The target is cysteine-rich DPF motif domain-containing protein 1-like isoform X1 from Limulus polyphemus.

Target sequence: MEQATGDENNDENCCRKFTCYMCGMTETFHYFGKRPPFLKSILFLEDVYLAKDPFSPAGEGIFLLLGGHCSLCKNIVCQAEECSIYFSKRFCLSCAKDNSLQFPPELRKAIKMSST

Starting nanobody, numbered sequentially along the chain: EVQLVESGGGVVQPGGSLRLSCAASGSILSQNDVAWYRQAPGKQRELVALIYPGGATYSADSVKGRFTISRVNAKDTVYLQMNSLRPEDTALYYCYMRRLRRRGISDYWGQGTLVTVSS

The predicted pose of the binder on its target:
């Protein structure tokens, strides 16, 4: 059994890249999963990519949700409305358009306004 | 242009409750990280609670167990239920949204709603 100790962020930070399949946005992520250890009260219903905001005030503790995997095609997609939509699960906009009638009316407008 | 509108602030006795609302036009709050911040006189603005798409939430230690952030997607509205209010909760409360776009990150702040807890 091997445990990780010490400087958790520096060594893995340079190797952890999030790239959105839809728009190509690339960012360093600091956590992938459902239960970030630094946010004890948080449980995500699906795996998410989180990044610490480099411009946050000291002690703020805010993590930006970058995105996750499309529930249908499994591609990595960012949270941007041009790339994905969240409804119970995350869907890339291509998959969301293919299944638009399964979404509530307020989200169907957002899906229709996206460019593909 | 995105506008965040807070409501529900007011004067309440210690131990009382209030429910704050943050609304926007369109289906924008349901898709982005949304938070409540507060600023008391003479203090820095501080995070109170945060909700992510999908419903995961965070609350600051000072309000944990007393305040609950929630979202109603059909209304594109985020709420802060504040129970067991204390005089130190007196502050201007702001709705905040961090919006990730293809070209970067935008921060949106509401104008604030005042909560006063007085005996």

All structures and binding outcomes here are computed predictions, not measurements.

## Round 1: R98E

With R98E, the predicted affinity of the binder falls sharply. In the starting design, which is the first template, CDR3 residue R98 forms a salt bridge with target D53 and rests against L64. Glutamate would put like charges together, a plausible reason why no reliable complex emerges.

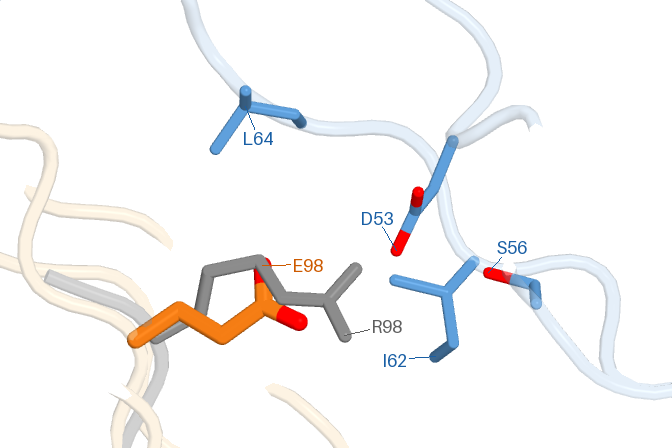
R98E overlaid on the template's pose near target D53 and L64, with the old side chain gray, the new one orange and target residues blue. Each close-up shows one of several predicted models, with close polar atoms joined by dashes; the description keeps to bonds found in a majority of the models.

## Round 2: Y52H + R98K

The prediction places Y52H + R98K far below the template. CDR2 residue Y52 lies against target I42, F44 and L65 and hydrogen-bonds to the F63 backbone. Histidine offers less hydrophobic surface, while lysine keeps the charge at 98 but changes its geometry. The variant has no dependable pose, and either substitution could be responsible.

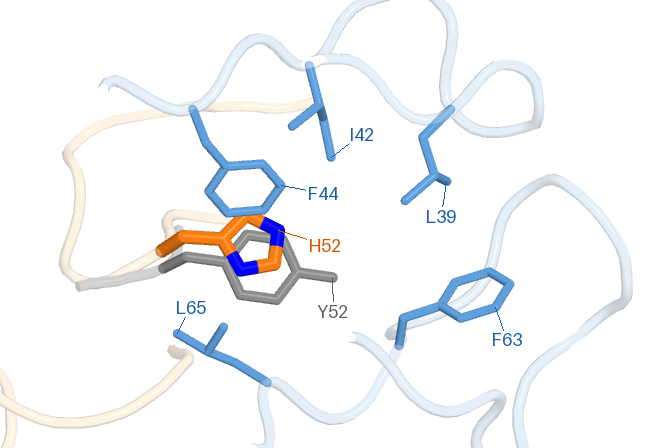
Y52H among target L39, I42, F44, F63 and L65.

## Round 3: G54I + R102T

With G54I + R102T applied, binding is presumably reduced. In CDR2, isoleucine reaches target F44 and Y86 where glycine only grazed the surface. In CDR3, threonine keeps the contact with target C23 and adds E82. However, binder Q31 and P53 both lose their packing on target Y86, so the added bulk may displace useful neighbors.

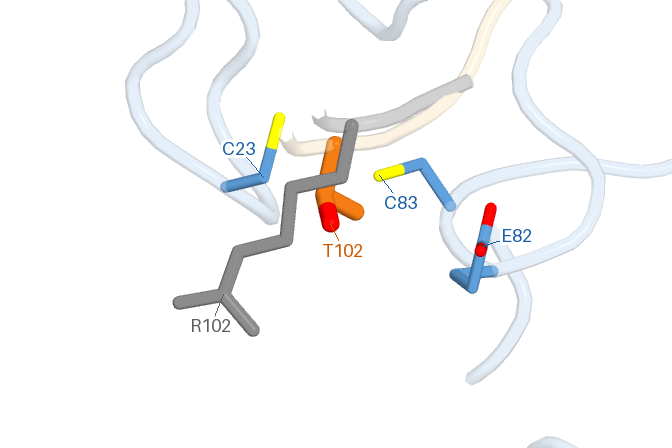
R102T beside target C23 and E82.

## Round 4: R98Y + R101D

Following R98Y + R101D, predicted binding is greatly weakened, and no convincing pose remains. Tyrosine cannot form the salt bridge to target D53, and aspartate replaces an arginine paired with target E81 and E82. Crowding at 98 and repulsion at 101 are both possible causes.

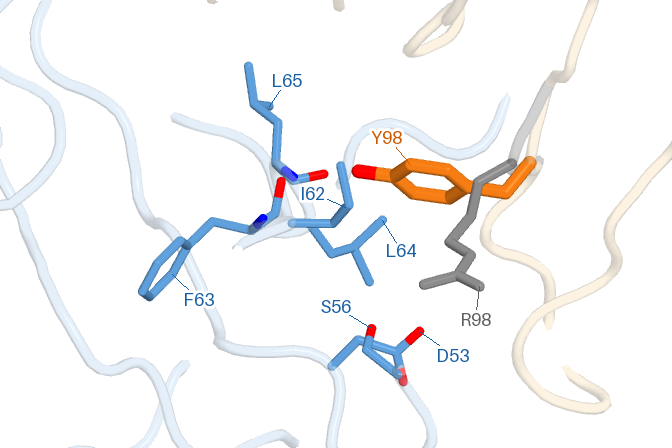
R98Y overlaid on the template's pose near target D53, I62 and L64.

## Round 5: D33N + R102G

Under D33N + R102G, modelled binding goes down. CDR1 residue D33 hydrogen-bonds to target Q79 and the L65 backbone, whereas asparagine only brushes them. Glycine at 102 likewise gives up the packing on target C23. Asparagine matches aspartate in size, so the lost bonds suggest a need for the carboxylate, although the two effects cannot be separated.

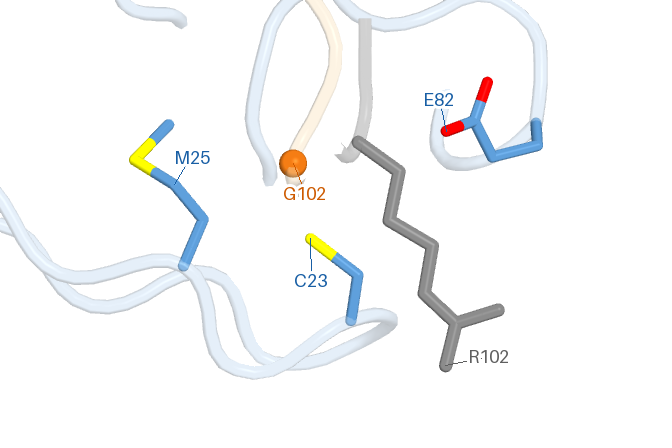
R102G near target C23, M25 and E82.

## Round 6: Y52L + G54L

With Y52L + G54L in place, the target is predicted to be engaged far less well than by the template. Leucine at 52 remains hydrophobic but lacks the ring and hydroxyl that meet target F44 and the F63 backbone. Leucine at 54 adds bulk near target Y86. No trustworthy pose shows which matters more.

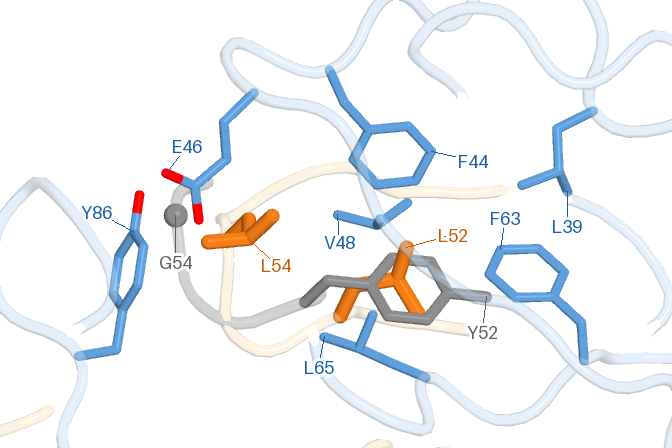
Y52L + G54L near target F44, F63, L65 and Y86.

## Round 7: N32H + R98V

With N32H + R98V, the predicted affinity rises. CDR1 residue N32 hardly reached target Q79, but histidine packs against E81 and hydrogen-bonds to it. Valine at 98 keeps the contact with target L64 and gives up the salt bridge. Binder Y96 now hydrogen-bonds to target D53 and touches I62, while binder D107 meets target F55.

The salt bridge at 98 is therefore dispensable in this setting, perhaps because a compact side chain lets Y96 serve D53 instead. Both substitutions enter the template.

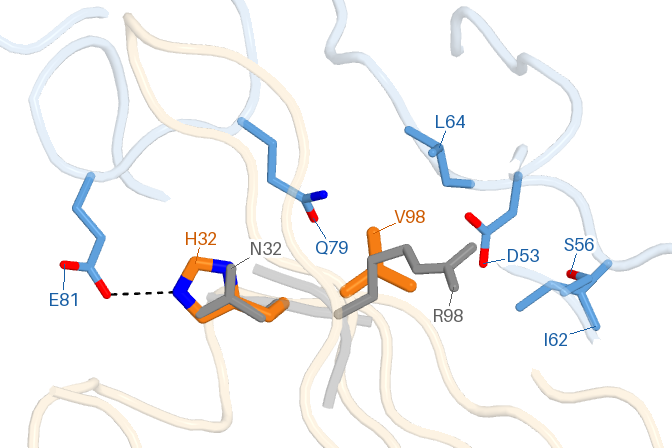
N32H + R98V with target D53, L64, Q79 and E81.

## Round 8: R99I

The prediction places R99I about level with the template. Isoleucine loses this CDR3 position's salt bridge to target E81 and finds no lasting partner, and binder R101 also parts from target E82. These ion pairs appear to contribute little, as is common near solvent. The template keeps R99.

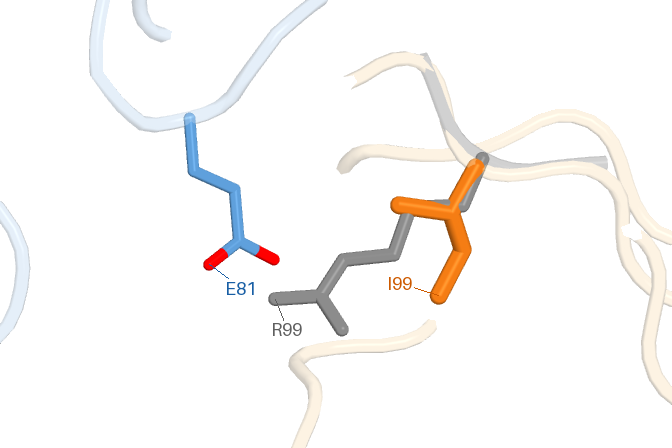
R99I beside target E81.

## Round 9: D33A + P53R

With D33A + P53R applied, binding is presumably much reduced, and the complex cannot be placed reliably. Alanine removes the group that bonds to target Q79 and the L65 backbone. Arginine replaces a compact CDR2 proline lying against target Q79 and Y86. Lost hydrogen bonds and crowding could both contribute.

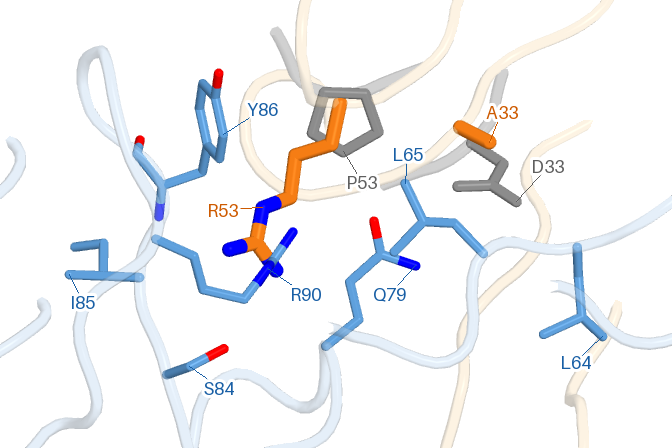
D33A + P53R overlaid on the template's pose near target L65, Q79 and Y86.

## Round 10: A56Y

Following A56Y, predicted binding is enhanced. Alanine in CDR2 touched only target I42 and F44. Tyrosine extends across L43 and L45 as well and hydrogen-bonds to the L45 backbone, while binder framework residues Y37 and E46 gain contacts with target E60. This hydrophobic loop seems to suit a broad ring with a polar tip, and Y56 joins the template.

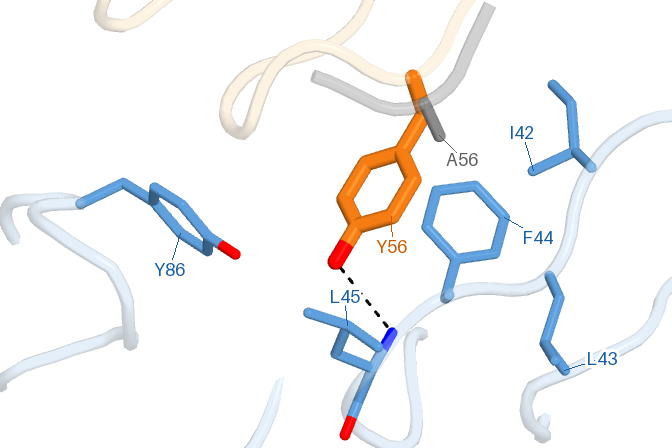
A56Y against target I42, L43, F44 and L45.

## Round 11: P53E + Y56A

Under P53E + Y56A, modelled binding drops steeply, leaving no credible pose. Alanine withdraws the ring from target residues I42 to L45, and glutamate puts a charge where proline met target Q79 and Y86. Earlier templates docked with A56, which suggests that P53E adds damage of its own.

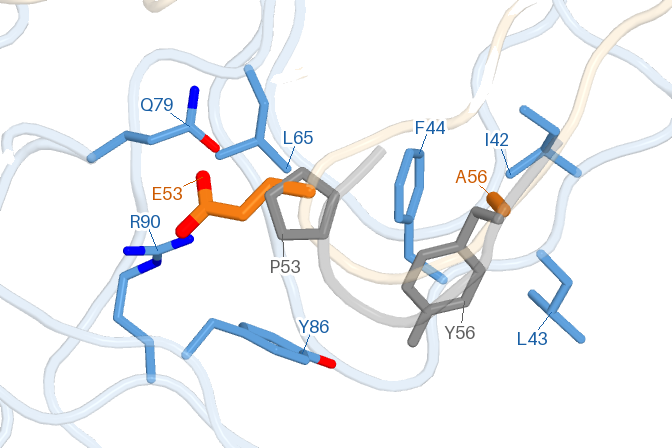
P53E + Y56A overlaid on the template's pose near target F44, Q79 and Y86.

## Round 12: I105L + D107N

With I105L + D107N in place, the target is predicted to be engaged less well. Both CDR3 residues still touch target F55, and leucine adds P54. Elsewhere, binder H32 and R99 lose their bonds to target E81 as R101 gains one, and binder Q31 loses its packing on target Y86. The local contacts do not explain the decline.

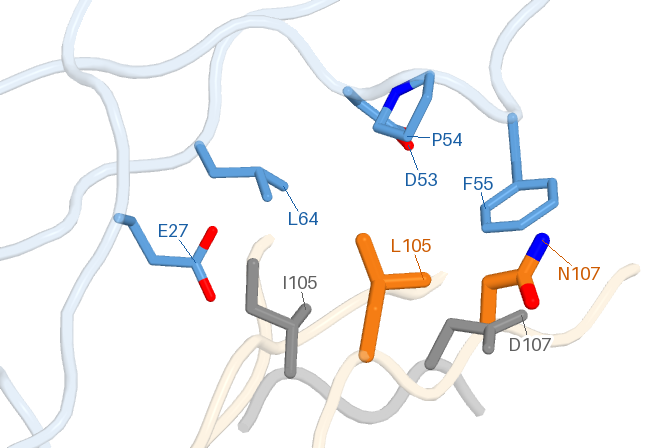
I105L + D107N near target P54 and F55.

## Round 13: G54Y

With G54Y, the predicted affinity falls sharply. Where glycine scarcely met target Y86, tyrosine contacts E46, V48, L65 and Y86 and hydrogen-bonds to R90. Yet binder Q31 and P53 lose their packing on Y86, and binder Y56 loses its packing on target L45. This single substitution suggests that bulk at 54 wedges neighboring residues away, costing more than its own contacts return.

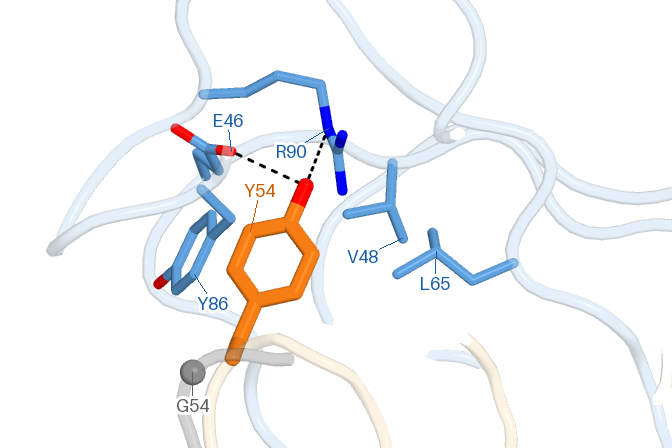
G54Y among target E46, V48, L65, Y86 and R90.

## Round 14: Y52F + Y56A

The prediction places Y52F + Y56A far below the template. Phenylalanine retains target L39, F44 and L65 but loses I42, L64 and all contact with F63, including the backbone hydrogen bond. Alanine at 56 touches only target F44, and framework contacts with target E60 disappear. The tyrosines probably anchor this side of the interface, though their separate shares are unknown.

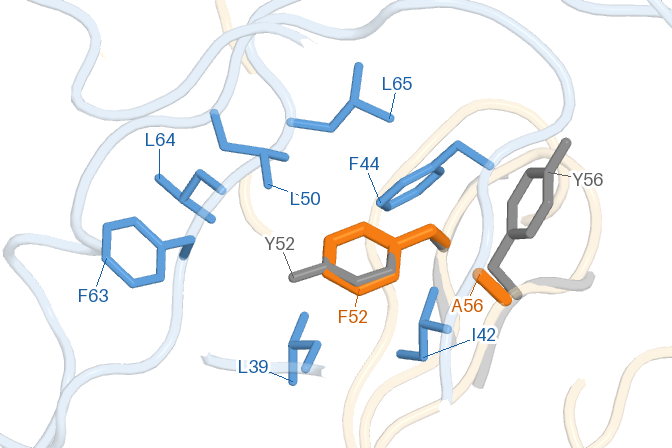
Y52F + Y56A near target L39, I42, F44, F63 and L65.

## Round 15: R102K + I105M

With R102K + I105M applied, binding is presumably enhanced. Lysine keeps the contact with target C23, although the backbone hydrogen bond to E82 is lost. Isoleucine at 105 touched only target F55, whereas methionine also reaches E27, P54 and L64, and binder V98 now meets F55 too. A long, flexible side chain may fill this patch better, but M105 is not tested alone. Both substitutions pass into the template.

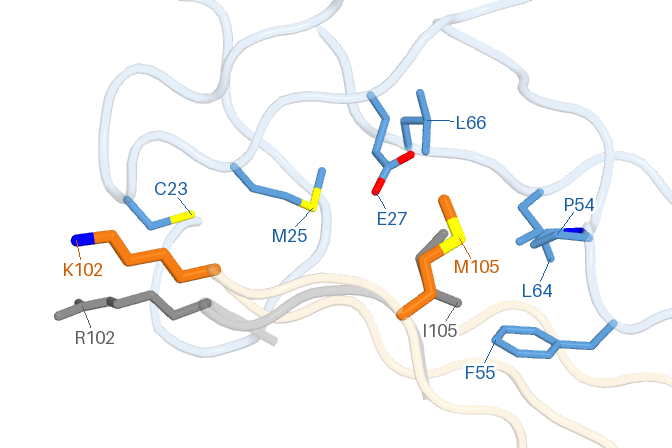
R102K + I105M with target C23, E27, P54, F55 and L64.

## Round 16: Y56V + M105Q

Following Y56V + M105Q, predicted binding is greatly reduced. Valine retains target I42 and F44 but loses L43 and the bond to the L45 backbone. Glutamine, about as long as methionine but polar, keeps only target L64. Two hydrophobic patches lose cover at once, which likely accounts for the drop.

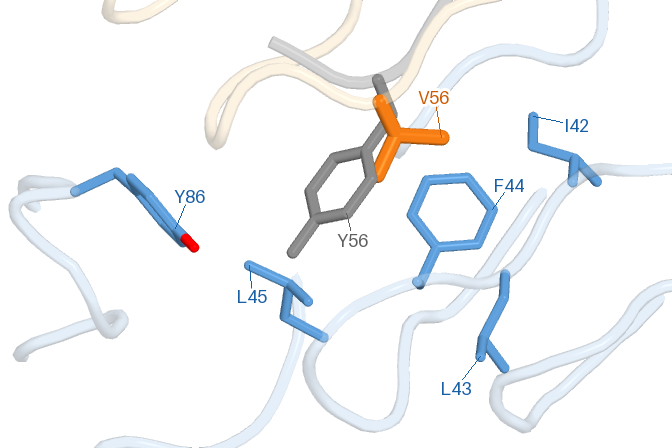
Y56V beside target I42, L43, F44 and L45.

## Round 17: L100I

Under L100I, modelled binding stays about the same. This CDR3 side chain keeps target L66 and trades M25 for C78. The site apparently accepts either shape of aliphatic residue, and the template retains L100.

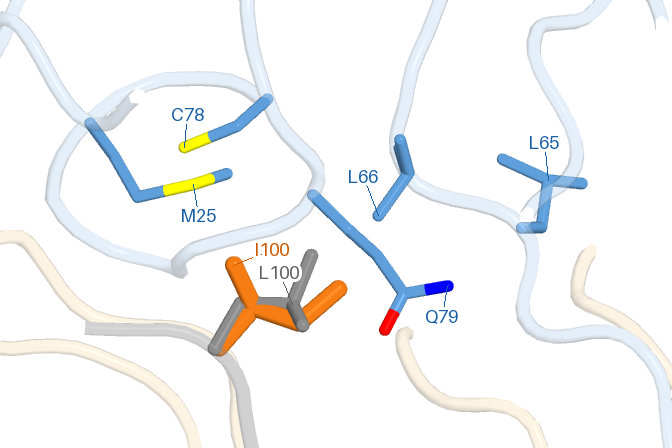
L100I among target M25, L66 and C78.

## Round 18: G54F + Y96F

With G54F + Y96F in place, the target is predicted to be engaged far less well. Phenylalanine at 54 gains target F44, L65 and Y86, but binder D33 loses its bond to target Q79. At the base of CDR3, F96 cannot hydrogen-bond to target D53 and exchanges its packing on D53 and I62 for F55. Both crowding and the missing hydroxyl may contribute.

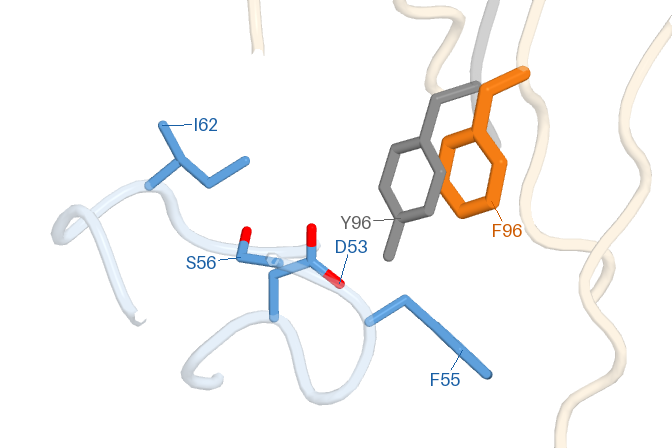
Y96F near target D53, F55 and I62.

## Round 19: G54K + R101I

With G54K + R101I, the predicted affinity falls sharply, and no pose is well supported. R101 only skims target M25 in this template, so it has little direct contact to lose. Lysine at 54 is the likelier cause, since it brings bulk beside target Y86 and positive charge near R90.

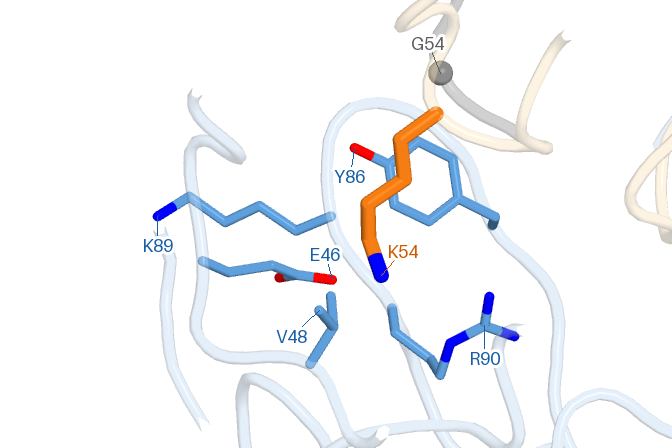
G54K overlaid on the template's pose near target Y86, K89 and R90.

## The final design

The best design is the template from round 15, carrying N32H + A56Y + R98V + R102K + I105M. It is predicted to bind far better than the start, with a confidently modelled interface.

Final sequence: EVQLVESGGGVVQPGGSLRLSCAASGSILSQHDVAWYRQAPGKQRELVALIYPGGYTYSADSVKGRFTISRVNAKDTVYLQMNSLRPEDTALYYCYMVRLRKRGMSDYWGQGTLVTVSS

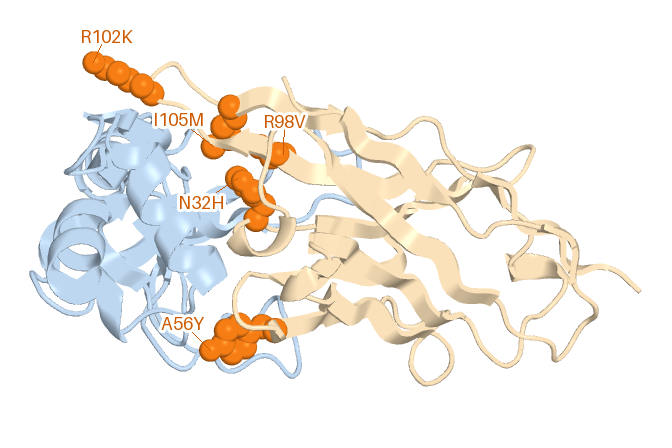
The final complex, with the target pale blue, the binder pale orange and side chains that differ from the start as orange spheres.

## What the target wants

The predictions favor hydrophobic cover combined with well-placed hydrogen bonds. Tyrosines at binder positions 52 and 56 cover the surface around target I42 and F44 and bond to the backbone at F63 and L45. In CDR3, the favored arrangement has compact V98 and flexible M105 against target F55 and L64, leucine or isoleucine at 100 against target L66, and Y96 offering its hydroxyl to target D53.

On the polar side, the models favor binder D33 for target Q79 and the L65 backbone, and binder H32 for target Q79 and E81. Binder Q31 and P53 hold target Y86, while the salt bridge from binder R99 appears optional. Many of these preferences come from paired substitutions and remain tentative.

The predictions argue against glutamate at 98, a smaller residue at 56, and variants that remove the hydroxyl at 52 or 96 or make 105 polar. Position 54 is best left as glycine, since every variant with a bulky residue there fares worse, even when that residue makes new contacts.